# Fitting an antibody to the strands of a PemK-like protein

How does a binder cover a surface where greasy side chains, charged groups and strand backbone lie side by side? Burying hydrocarbon is generally favorable, but a polar group stripped of water needs a new partner. This site on a PemK-like protein poses that problem to an antibody Fv.

The target sequence: MIGKIYWVIFKYYDNVKHSMSFKKRPVLIIGEADRKDYVVLPISRVTRKEHLDMRYDFEMQGKDYPALLLKATSYVRTHKQTVVNIGELAECIADFREEYPEAYISVMALVEEFQKELINKAF

The starting heavy and light chains: VH: QVQLQQSGPRLVRPSQTLSLTCAISGDSSSPVLSYGSWIRQSPSRGLEWLGRTLLQISGFNDYAVSVKSRITVNPDTSRNQFTLQLNSVTPEDTALYYCARKPQEAPGKYFDYWGQGTLVTVSS VL: QSALTQPASVSGSPGQSITISCTGTSSDVANGRSVTWYQQHPDKAPKVLLYYVNKRASGVSSRFSGSKSGNTASLTISGLQAEDQADYHCSSYAGIEEFVFGGGTKLTVL

Backbone model:
Amino acid sequence: MIGKIYWVIFKYYDNVKHSMSFKKRPVLIIGEADRKDYVVLPISRVTRKEHLDMRYDFEMQGKDYPALLLKATSYVRTHKQTVVNIGELAECIADFREEYPEAYISVMALVEEFQKELINKAF
Amino acid sequence: QVQLQQSGPRLVRPSQTLSLTCAISGDSSSPVLSYGSWIRQSPSRGLEWLGRTLLQISGFNDYAVSVKSRITVNPDTSRNQFTLQLNSVTPEDTALYYCARKPQEAPGKYFDYWGQGTLVTVSS
Amino acid sequence: QSALTQPASVSGSPGQSITISCTGTSSDVANGRSVTWYQQHPDKAPKVLLYYVNKRASGVSSRFSGSKSGNTASLTISGLQAEDQADYHCSSYAGIEEFVFGGGTKLTVL
Repeated sequence: MIGKIYWVIFKYYDNVKHSMSFKKRPVLIIGEADRKDYVVLPISRVTRKEHLDMRYDFEMQGKDYPALLLKATSYVRTHKQTVVNIGELAECIADFREEYPEAYISVMALVEEFQKELINKAF
Repeated sequence: QVQLQQSGPRLVRPSQTLSLTCAISGDSSSPVLSYGSWIRQSPSRGLEWLGRTLLQISGFNDYAVSVKSRITVNPDTSRNQFTLQLNSVTPEDTALYYCARKPQEAPGKYFDYWGQGTLVTVSS
Repeated sequence: QSALTQPASVSGSPGQSITISCTGTSSDVANGRSVTWYQQHPDKAPKVLLYYVNKRASGVSSRFSGSKSGNTASLTISGLQAEDQADYHCSSYAGIEEFVFGGGTKLTVL
């Protein structure tokens, strides 16, 4: 599981429909949080530059990551780690750690840096 | 071992709706969500992927552009099945119809399990 | 018409090597490891041989190999055997959440 990219299906409140809906988002699995619970990093297209984090959004262009089958420039959001249950995972998209081990190390270095910053600010 | 068993009418009149069902048995114990797909085959066009649905949750569909206006693929989670409905059929929709699965936990964009195929004829 | 072009037929003698081409007009063939090859015997569903261009599915003989150059993927069958007589299909992920297949190639073993 760890190092692979999956679709996650998650529930959200749709303000237009005024009801709960589902959508899917790609995530990179980086660890286990509990039995069948995984720590993941969201992957997204960031269409507005003001929403990018210049330090923690790891950029991926399709030409540099052909095995990921990216449609547009995408970002691993290393500062937005989340826990998901295995039952929310759908399709395995790629084995990121196996196909791009140097990029995976860079992503994890950003995760480490963010977590150090988080801990320092919590005191 | 995963097995896909198809059912549905083999003769459909023009302008009607083609409906097929795919039942899944012997599925793995993996809790990972999975897609089921419909693919058809004809001598003139070969294999054509038509669309897919998540098997466990409705509302997650992808459809081929060529049929997007006429196709619906839905899961039936209570029966471990999924369905194809193709509206307003013509004789050009005559084909051998397959359901198929992708691997659940392995990376890859391929279909490793296929149903037995259902030859559907569209004629008056 | 298919977005992926394959020759309609190829033939070879037992023991020879043959190659079946799959040429796309879209950047998806050139862009990634999305190409998959299937073998289909008469009256049977397709069976996956290779995925990600050159990775063999479980139980597939090493006589089957794959490559890609530009917009063209190739399936090579070495040491041709009578049971290799079948239809061969390539497929690719089209980049709009759909899969496309080539027109298929009939392999005859003489």

All structures and binding outcomes here come from computation, and none has been measured. Numbering runs sequentially along each chain, without an antibody scheme. Each variant is built on and compared with the reference, the best design so far.

## Heavy L33D

Can aspartate replace leucine in CDR-H1? Predicted binding is much weaker. Heavy Leu33 rests against target Ile9, Leu89 and Ala90, and its backbone hydrogen-bonds to that of Leu89. The variant cannot be placed reliably, but a charge is probably costly in such greasy surroundings.

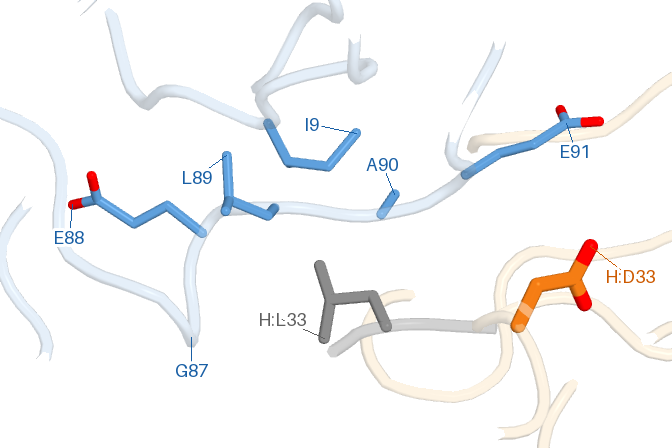
Heavy L33D on the reference pose, near target Ile9, Leu89 and Ala90, with the old side chain gray, the new one orange and the target blue. In every panel, a dashed line is a polar contact in that particular model; the text counts only contacts that most of the models share.

## Heavy P31Y, heavy P107F and light Y93S

What if two prolines become aromatic and a tyrosine shrinks? Computed binding drops sharply, and the pose is uncertain. In the reference, heavy Pro31 touches target Ile86, heavy Pro107 lies against target Cys92, Ala94 and Asp95, and light Tyr93 meets target Leu69. Three packing sites change together, so none can take the blame alone.

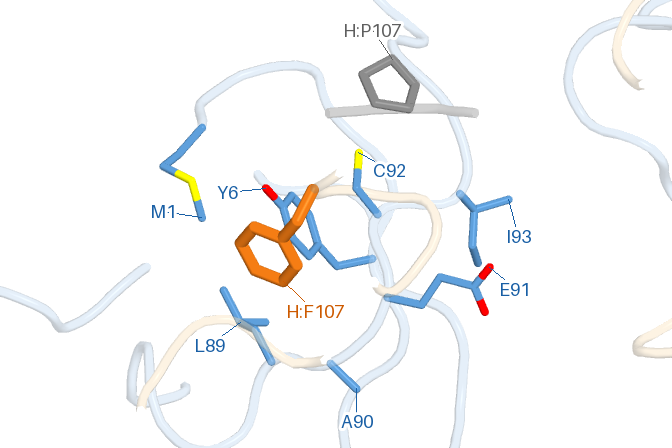
Heavy P107F on the reference pose, with target Met1, Tyr6 and Leu89 through Ile93.

## Heavy L33I

Does moving leucine's branch point matter? Predicted binding is about the same. Heavy Ile33 keeps the same packing partners and adds a backbone hydrogen bond to target Glu91, while two salt bridges to that glutamate disappear. Either aliphatic shape seems to fit, and leucine stays.

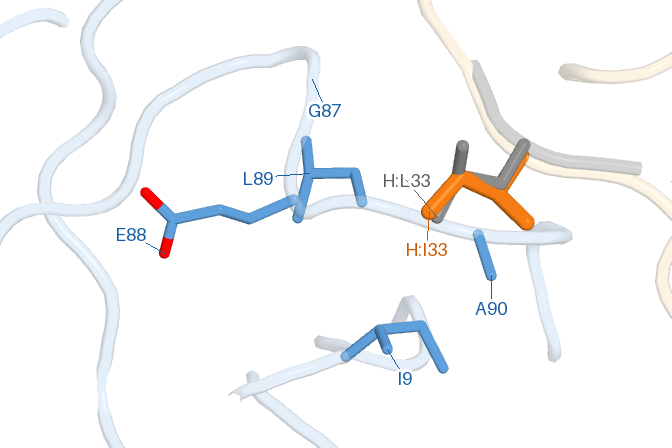
Heavy L33I beside target Ile9 and Gly87 through Ala90.

## Heavy E105D

What comes of shortening an acid in CDR-H3? The edit is predicted to strengthen binding, and this variant becomes the reference. Heavy Glu105 bonds to target Tyr6 through its backbone, whereas Asp105 hydrogen-bonds to Tyr6 and adds a backbone bond to target Lys4.

Backbone hydrogen bonds also appear from heavy Leu33 and Tyr35 to target Glu91, and from heavy Gln104 to target Cys92. Heavy Arg52 and Lys109 lose their salt bridges to Glu91. The shorter side chain may let the loops settle against the strand well enough to outweigh that loss.

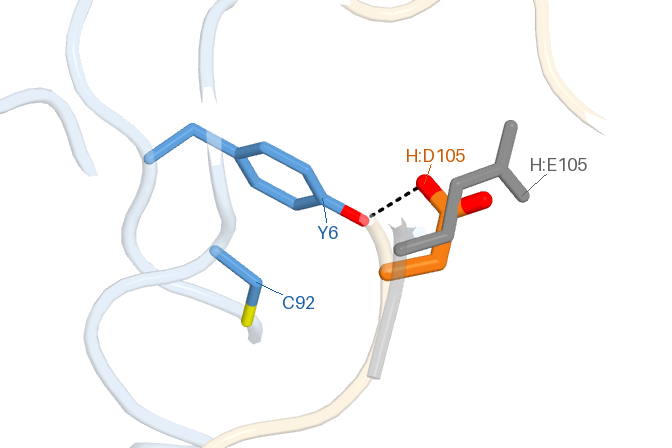
Heavy E105D with target Tyr6 and Cys92.

## Heavy K102Q

Does this CDR-H3 position need its charge? Computed binding holds roughly level, so the reference stands. The salt bridge from heavy Lys102 to target Glu91 becomes a glutamine hydrogen bond. Heavy Arg52 and Lys109 regain their bridges to Glu91, which plausibly compensates.

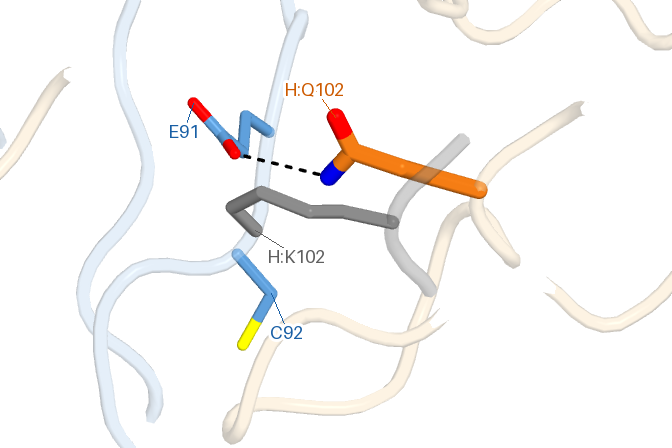
Heavy K102Q with target Glu91 and Cys92.

## Heavy G108D

Can a CDR-H3 glycine take an acidic side chain? The edit is computed to be unfavorable. Heavy Gly108 only grazes target Ile93, and the variant has no dependable pose, so contacts do not explain the result. The loop may need glycine's backbone freedom.

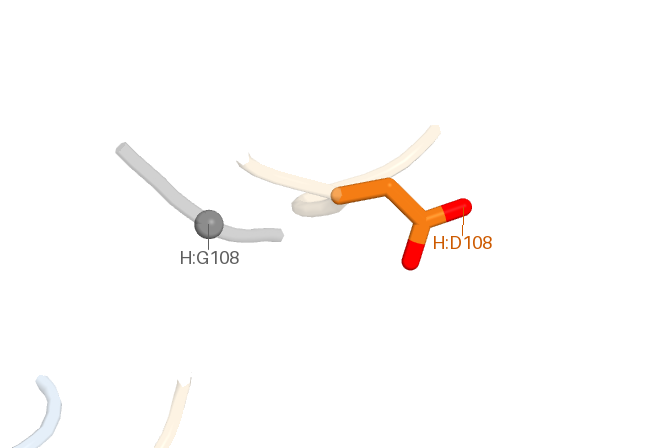
Heavy G108D, with no target residue near enough to draw.

## Light G95Y

And a ring in place of a CDR-L3 glycine? Predicted binding is essentially unchanged, and the edit is not kept. Light Gly95 makes a backbone hydrogen bond to target Lys71, while tyrosine leans against that lysine instead. With other contacts both gained and lost, the exchange appears even.

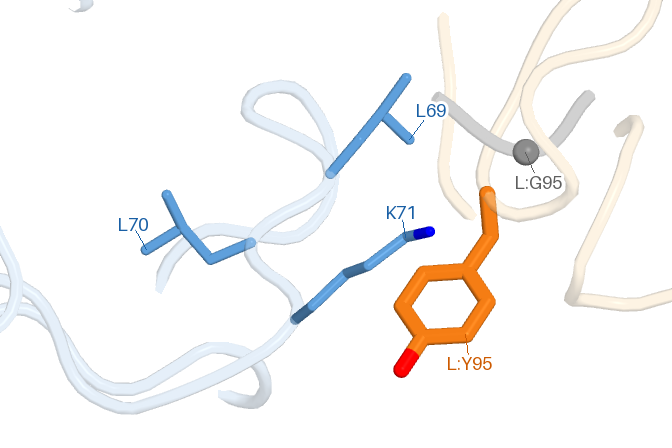
Light G95Y near target Leu69, Leu70 and Lys71, with the old binder overlaid on the new pose.

## Light K55N

What if a CDR-L2 lysine becomes a short amide? Computed binding goes down. Light Lys55 forms a salt bridge with target Glu99, whereas asparagine finds no lasting partner. Losing both reach and charge is the likely cost, although two backbone bonds to target Glu91 also vanish.

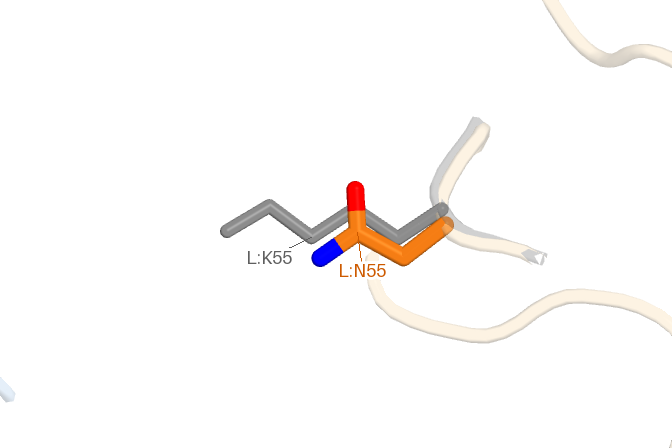
Light K55N, with the old binder overlaid on the new pose and no target residue within drawing range.

## Light G32L, Y93F and E97S

How does a less polar light chain fare? Predicted binding is far weaker, with no trustworthy pose. In the reference, light Gly32 brushes target Pro66 and Leu69, light Tyr93 now has no stable contact, and light Glu97 pairs with target Lys24. Removing that salt bridge may matter, but its effect is not isolated.

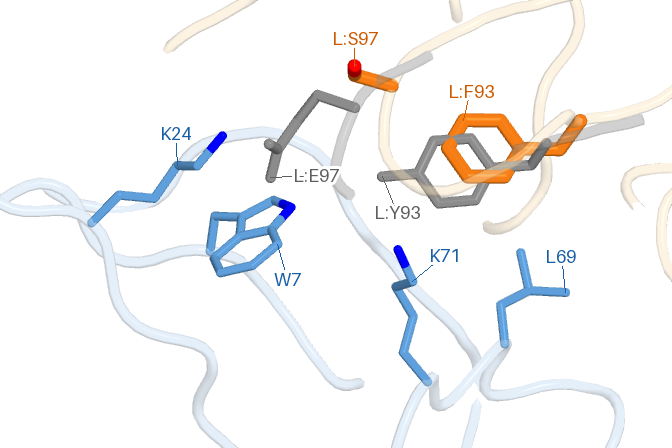
Light Y93F and E97S with target Trp7, Lys24, Leu69 and Lys71.

## Light S34D

Would aspartate suit this CDR-L1 position? It is predicted to weaken binding. Both residues merely skim target Leu69, so local contacts explain little. Farther away, heavy Leu33 and Tyr35 lose their backbone bonds to target Glu91, suggesting an indirect effect.

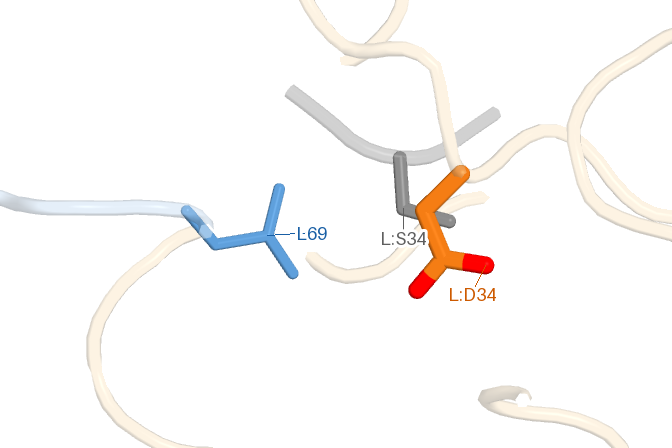
Light S34D beside target Leu69.

## Heavy F60E, heavy Q104L and light G95S

What happens when polarity is redistributed over three loops? The combination is computed to be strongly unfavorable, and its placement is unresolved. Heavy Phe60 in CDR-H2 covers target Ile9, Phe22 and Lys23, while heavy Gln104 and light Gly95 bond through their backbones to target Cys92 and Lys71, respectively. Swapping the ring for a charge is a reasonable suspect, though untested alone.

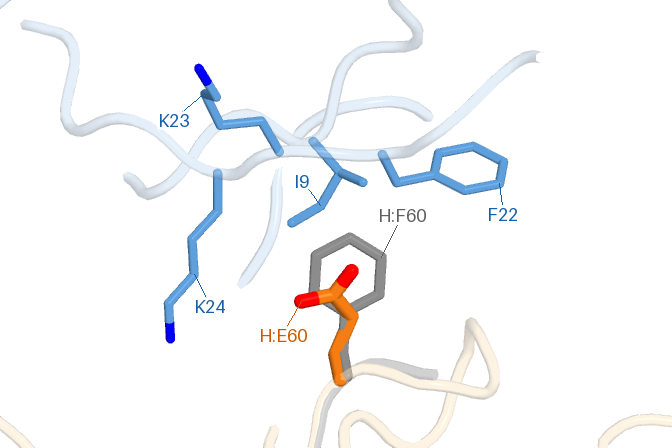
Heavy F60E on the reference pose, with target Ile9, Phe22, Lys23 and Lys24.

## Heavy P107Y

Can tyrosine stand in for the CDR-H3 proline at 107? Computed binding falls steeply, leaving no reliable pose. Heavy Pro107 fits against target Cys92 and Ala94. A large ring may crowd that strand or remove a useful loop constraint, consistent with the earlier variant carrying phenylalanine here.

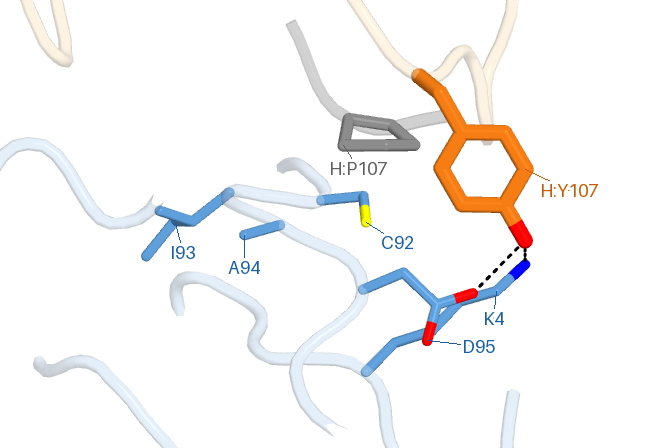
Heavy P107Y with target Lys4 and Cys92 through Asp95.

## Heavy L33P

Will proline, also nonpolar, serve in place of leucine? Predicted binding is much weaker, and the complex is uncertain. Besides packing, heavy Leu33 pairs its backbone with target Leu89 and Glu91. Proline lacks an amide hydrogen and leucine's reach, so it could disrupt both roles.

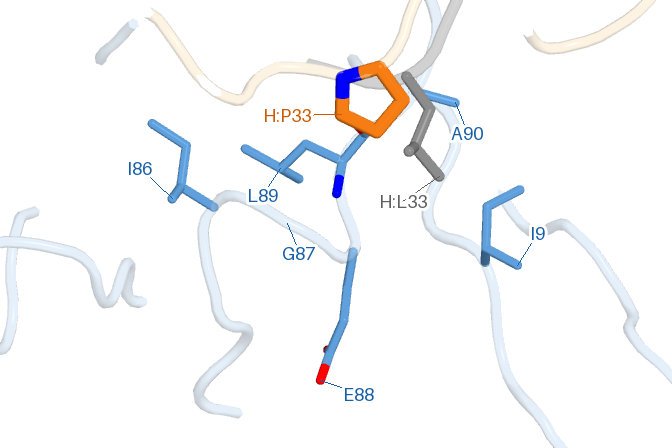
Heavy L33P with target Ile9 and Ile86 through Ala90.

## Heavy L33Y, heavy D105V and light Y52F

Suppose leucine grows while two polar groups are removed: what follows? Together the edits are predicted to weaken binding greatly, and no credible pose emerges. Heavy Tyr33 may overfill the patch at target Ile9. Heavy Val105 cannot offer a side-chain hydrogen bond to target Tyr6, and light Phe52 lacks the hydroxyl that bonds to the backbone of target Ala67. Any of these could contribute.

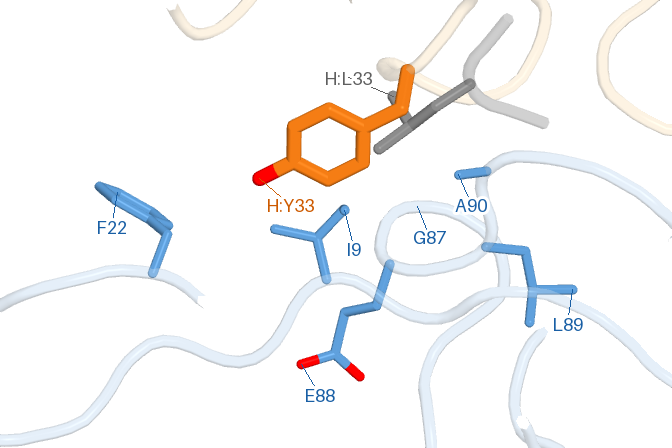
Heavy L33Y with target Ile9, Phe22 and Gly87 through Ala90.

## Heavy K102Q, heavy Q104N and light Y93R

What about two amide edits in CDR-H3 with an arginine in CDR-L3? Predicted binding is stronger, and all three pass into the reference. Heavy Gln102 hydrogen-bonds to target Glu91 in place of a salt bridge. Heavy Asn104 keeps the backbone pairing with target Cys92 and adds a bond to the backbone of target Leu89. Light Arg93 lies against target Leu69, where tyrosine had no steady hold.

The pose shifts, with heavy Leu33 spreading onto target Gly87 and Glu88 as heavy Pro31 and Val32 lose contacts. K102Q alone is neutral, so the gain presumably involves the other edits or the combination.

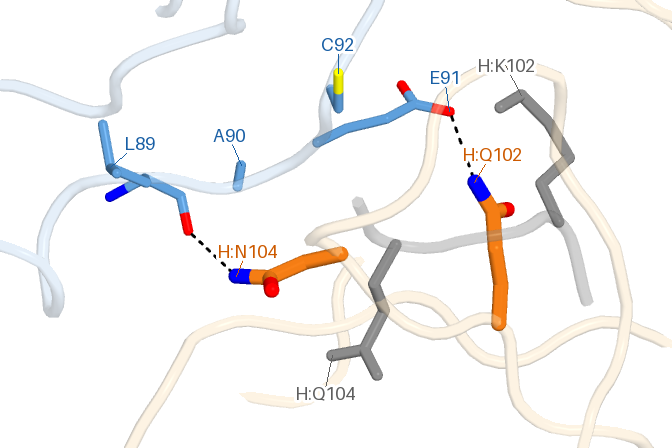
Heavy Q104N and K102Q with target Leu89 through Cys92.

## Heavy K109G

What if a CDR-H3 lysine loses its side chain entirely? Computed binding goes up by a large margin, and the edit is kept. Heavy Lys109 packs against target Glu91 and forms a salt bridge with it, whereas glycine scarcely reaches target Cys92. However, neighboring heavy Gly108 now pairs its backbone with target Cys92 and Ile93, and light Tyr52 gains contact with target Ala94. Less bulk and more flexibility probably let the loop lie along the strand.

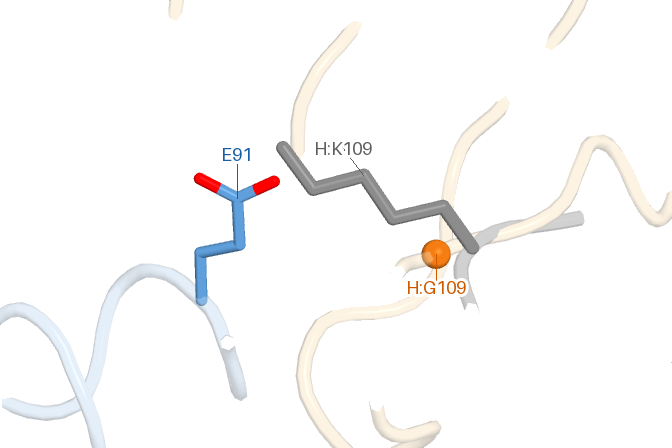
Heavy K109G beside target Glu91.

## What this target wants from a binder

The best design overall carries heavy K102Q, Q104N, E105D and K109G with light Y93R. Its predicted binding is far stronger than that of the starting design, and its interface is modelled with confidence.

Its sequence: VH: QVQLQQSGPRLVRPSQTLSLTCAISGDSSSPVLSYGSWIRQSPSRGLEWLGRTLLQISGFNDYAVSVKSRITVNPDTSRNQFTLQLNSVTPEDTALYYCARQPNDAPGGYFDYWGQGTLVTVSS VL: QSALTQPASVSGSPGQSITISCTGTSSDVANGRSVTWYQQHPDKAPKVLLYYVNKRASGVSSRFSGSKSGNTASLTISGLQAEDQADYHCSSRAGIEEFVFGGGTKLTVL

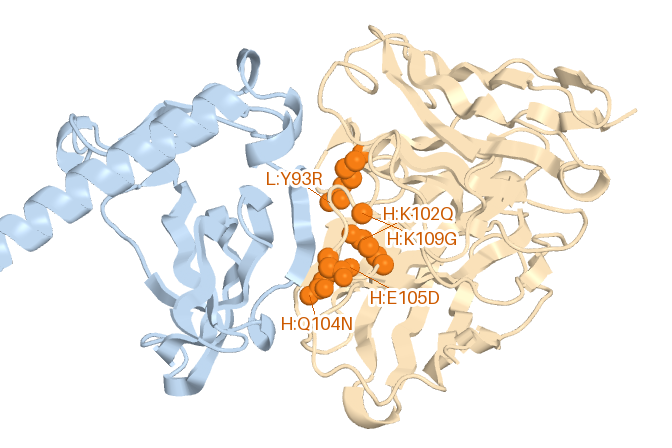
The final complex, with the target pale blue, the binder pale orange and side chains that differ from the start as orange spheres.

The predictions favor a nonpolar cover for target Ile9 and Phe22: leucine or isoleucine at heavy 33, alongside heavy Leu54, Ile57 and Phe60. Along the target strand around Cys92, they favor a compact CDR-H3 that offers backbone hydrogen bonds, with heavy Asn104, Pro107, Gly108 and Gly109. Aspartate is preferred to glutamate at heavy 105, though it is not a main contact in the final pose.

Target Glu91 keeps polar partners in heavy Arg52, heavy Gln102 and light Arg93, which may be why it can spare a lysine. Light Tyr52 hydrogen-bonds to target Asp95 and Glu99, and light 55 is better as lysine, now paired with target Glu98.

The predictions argue against aspartate or proline at heavy 33, an aromatic ring at heavy 107, and aspartate at heavy 108 or light 34. Beside this strand, room for backbone pairing appears to be worth more than another salt bridge.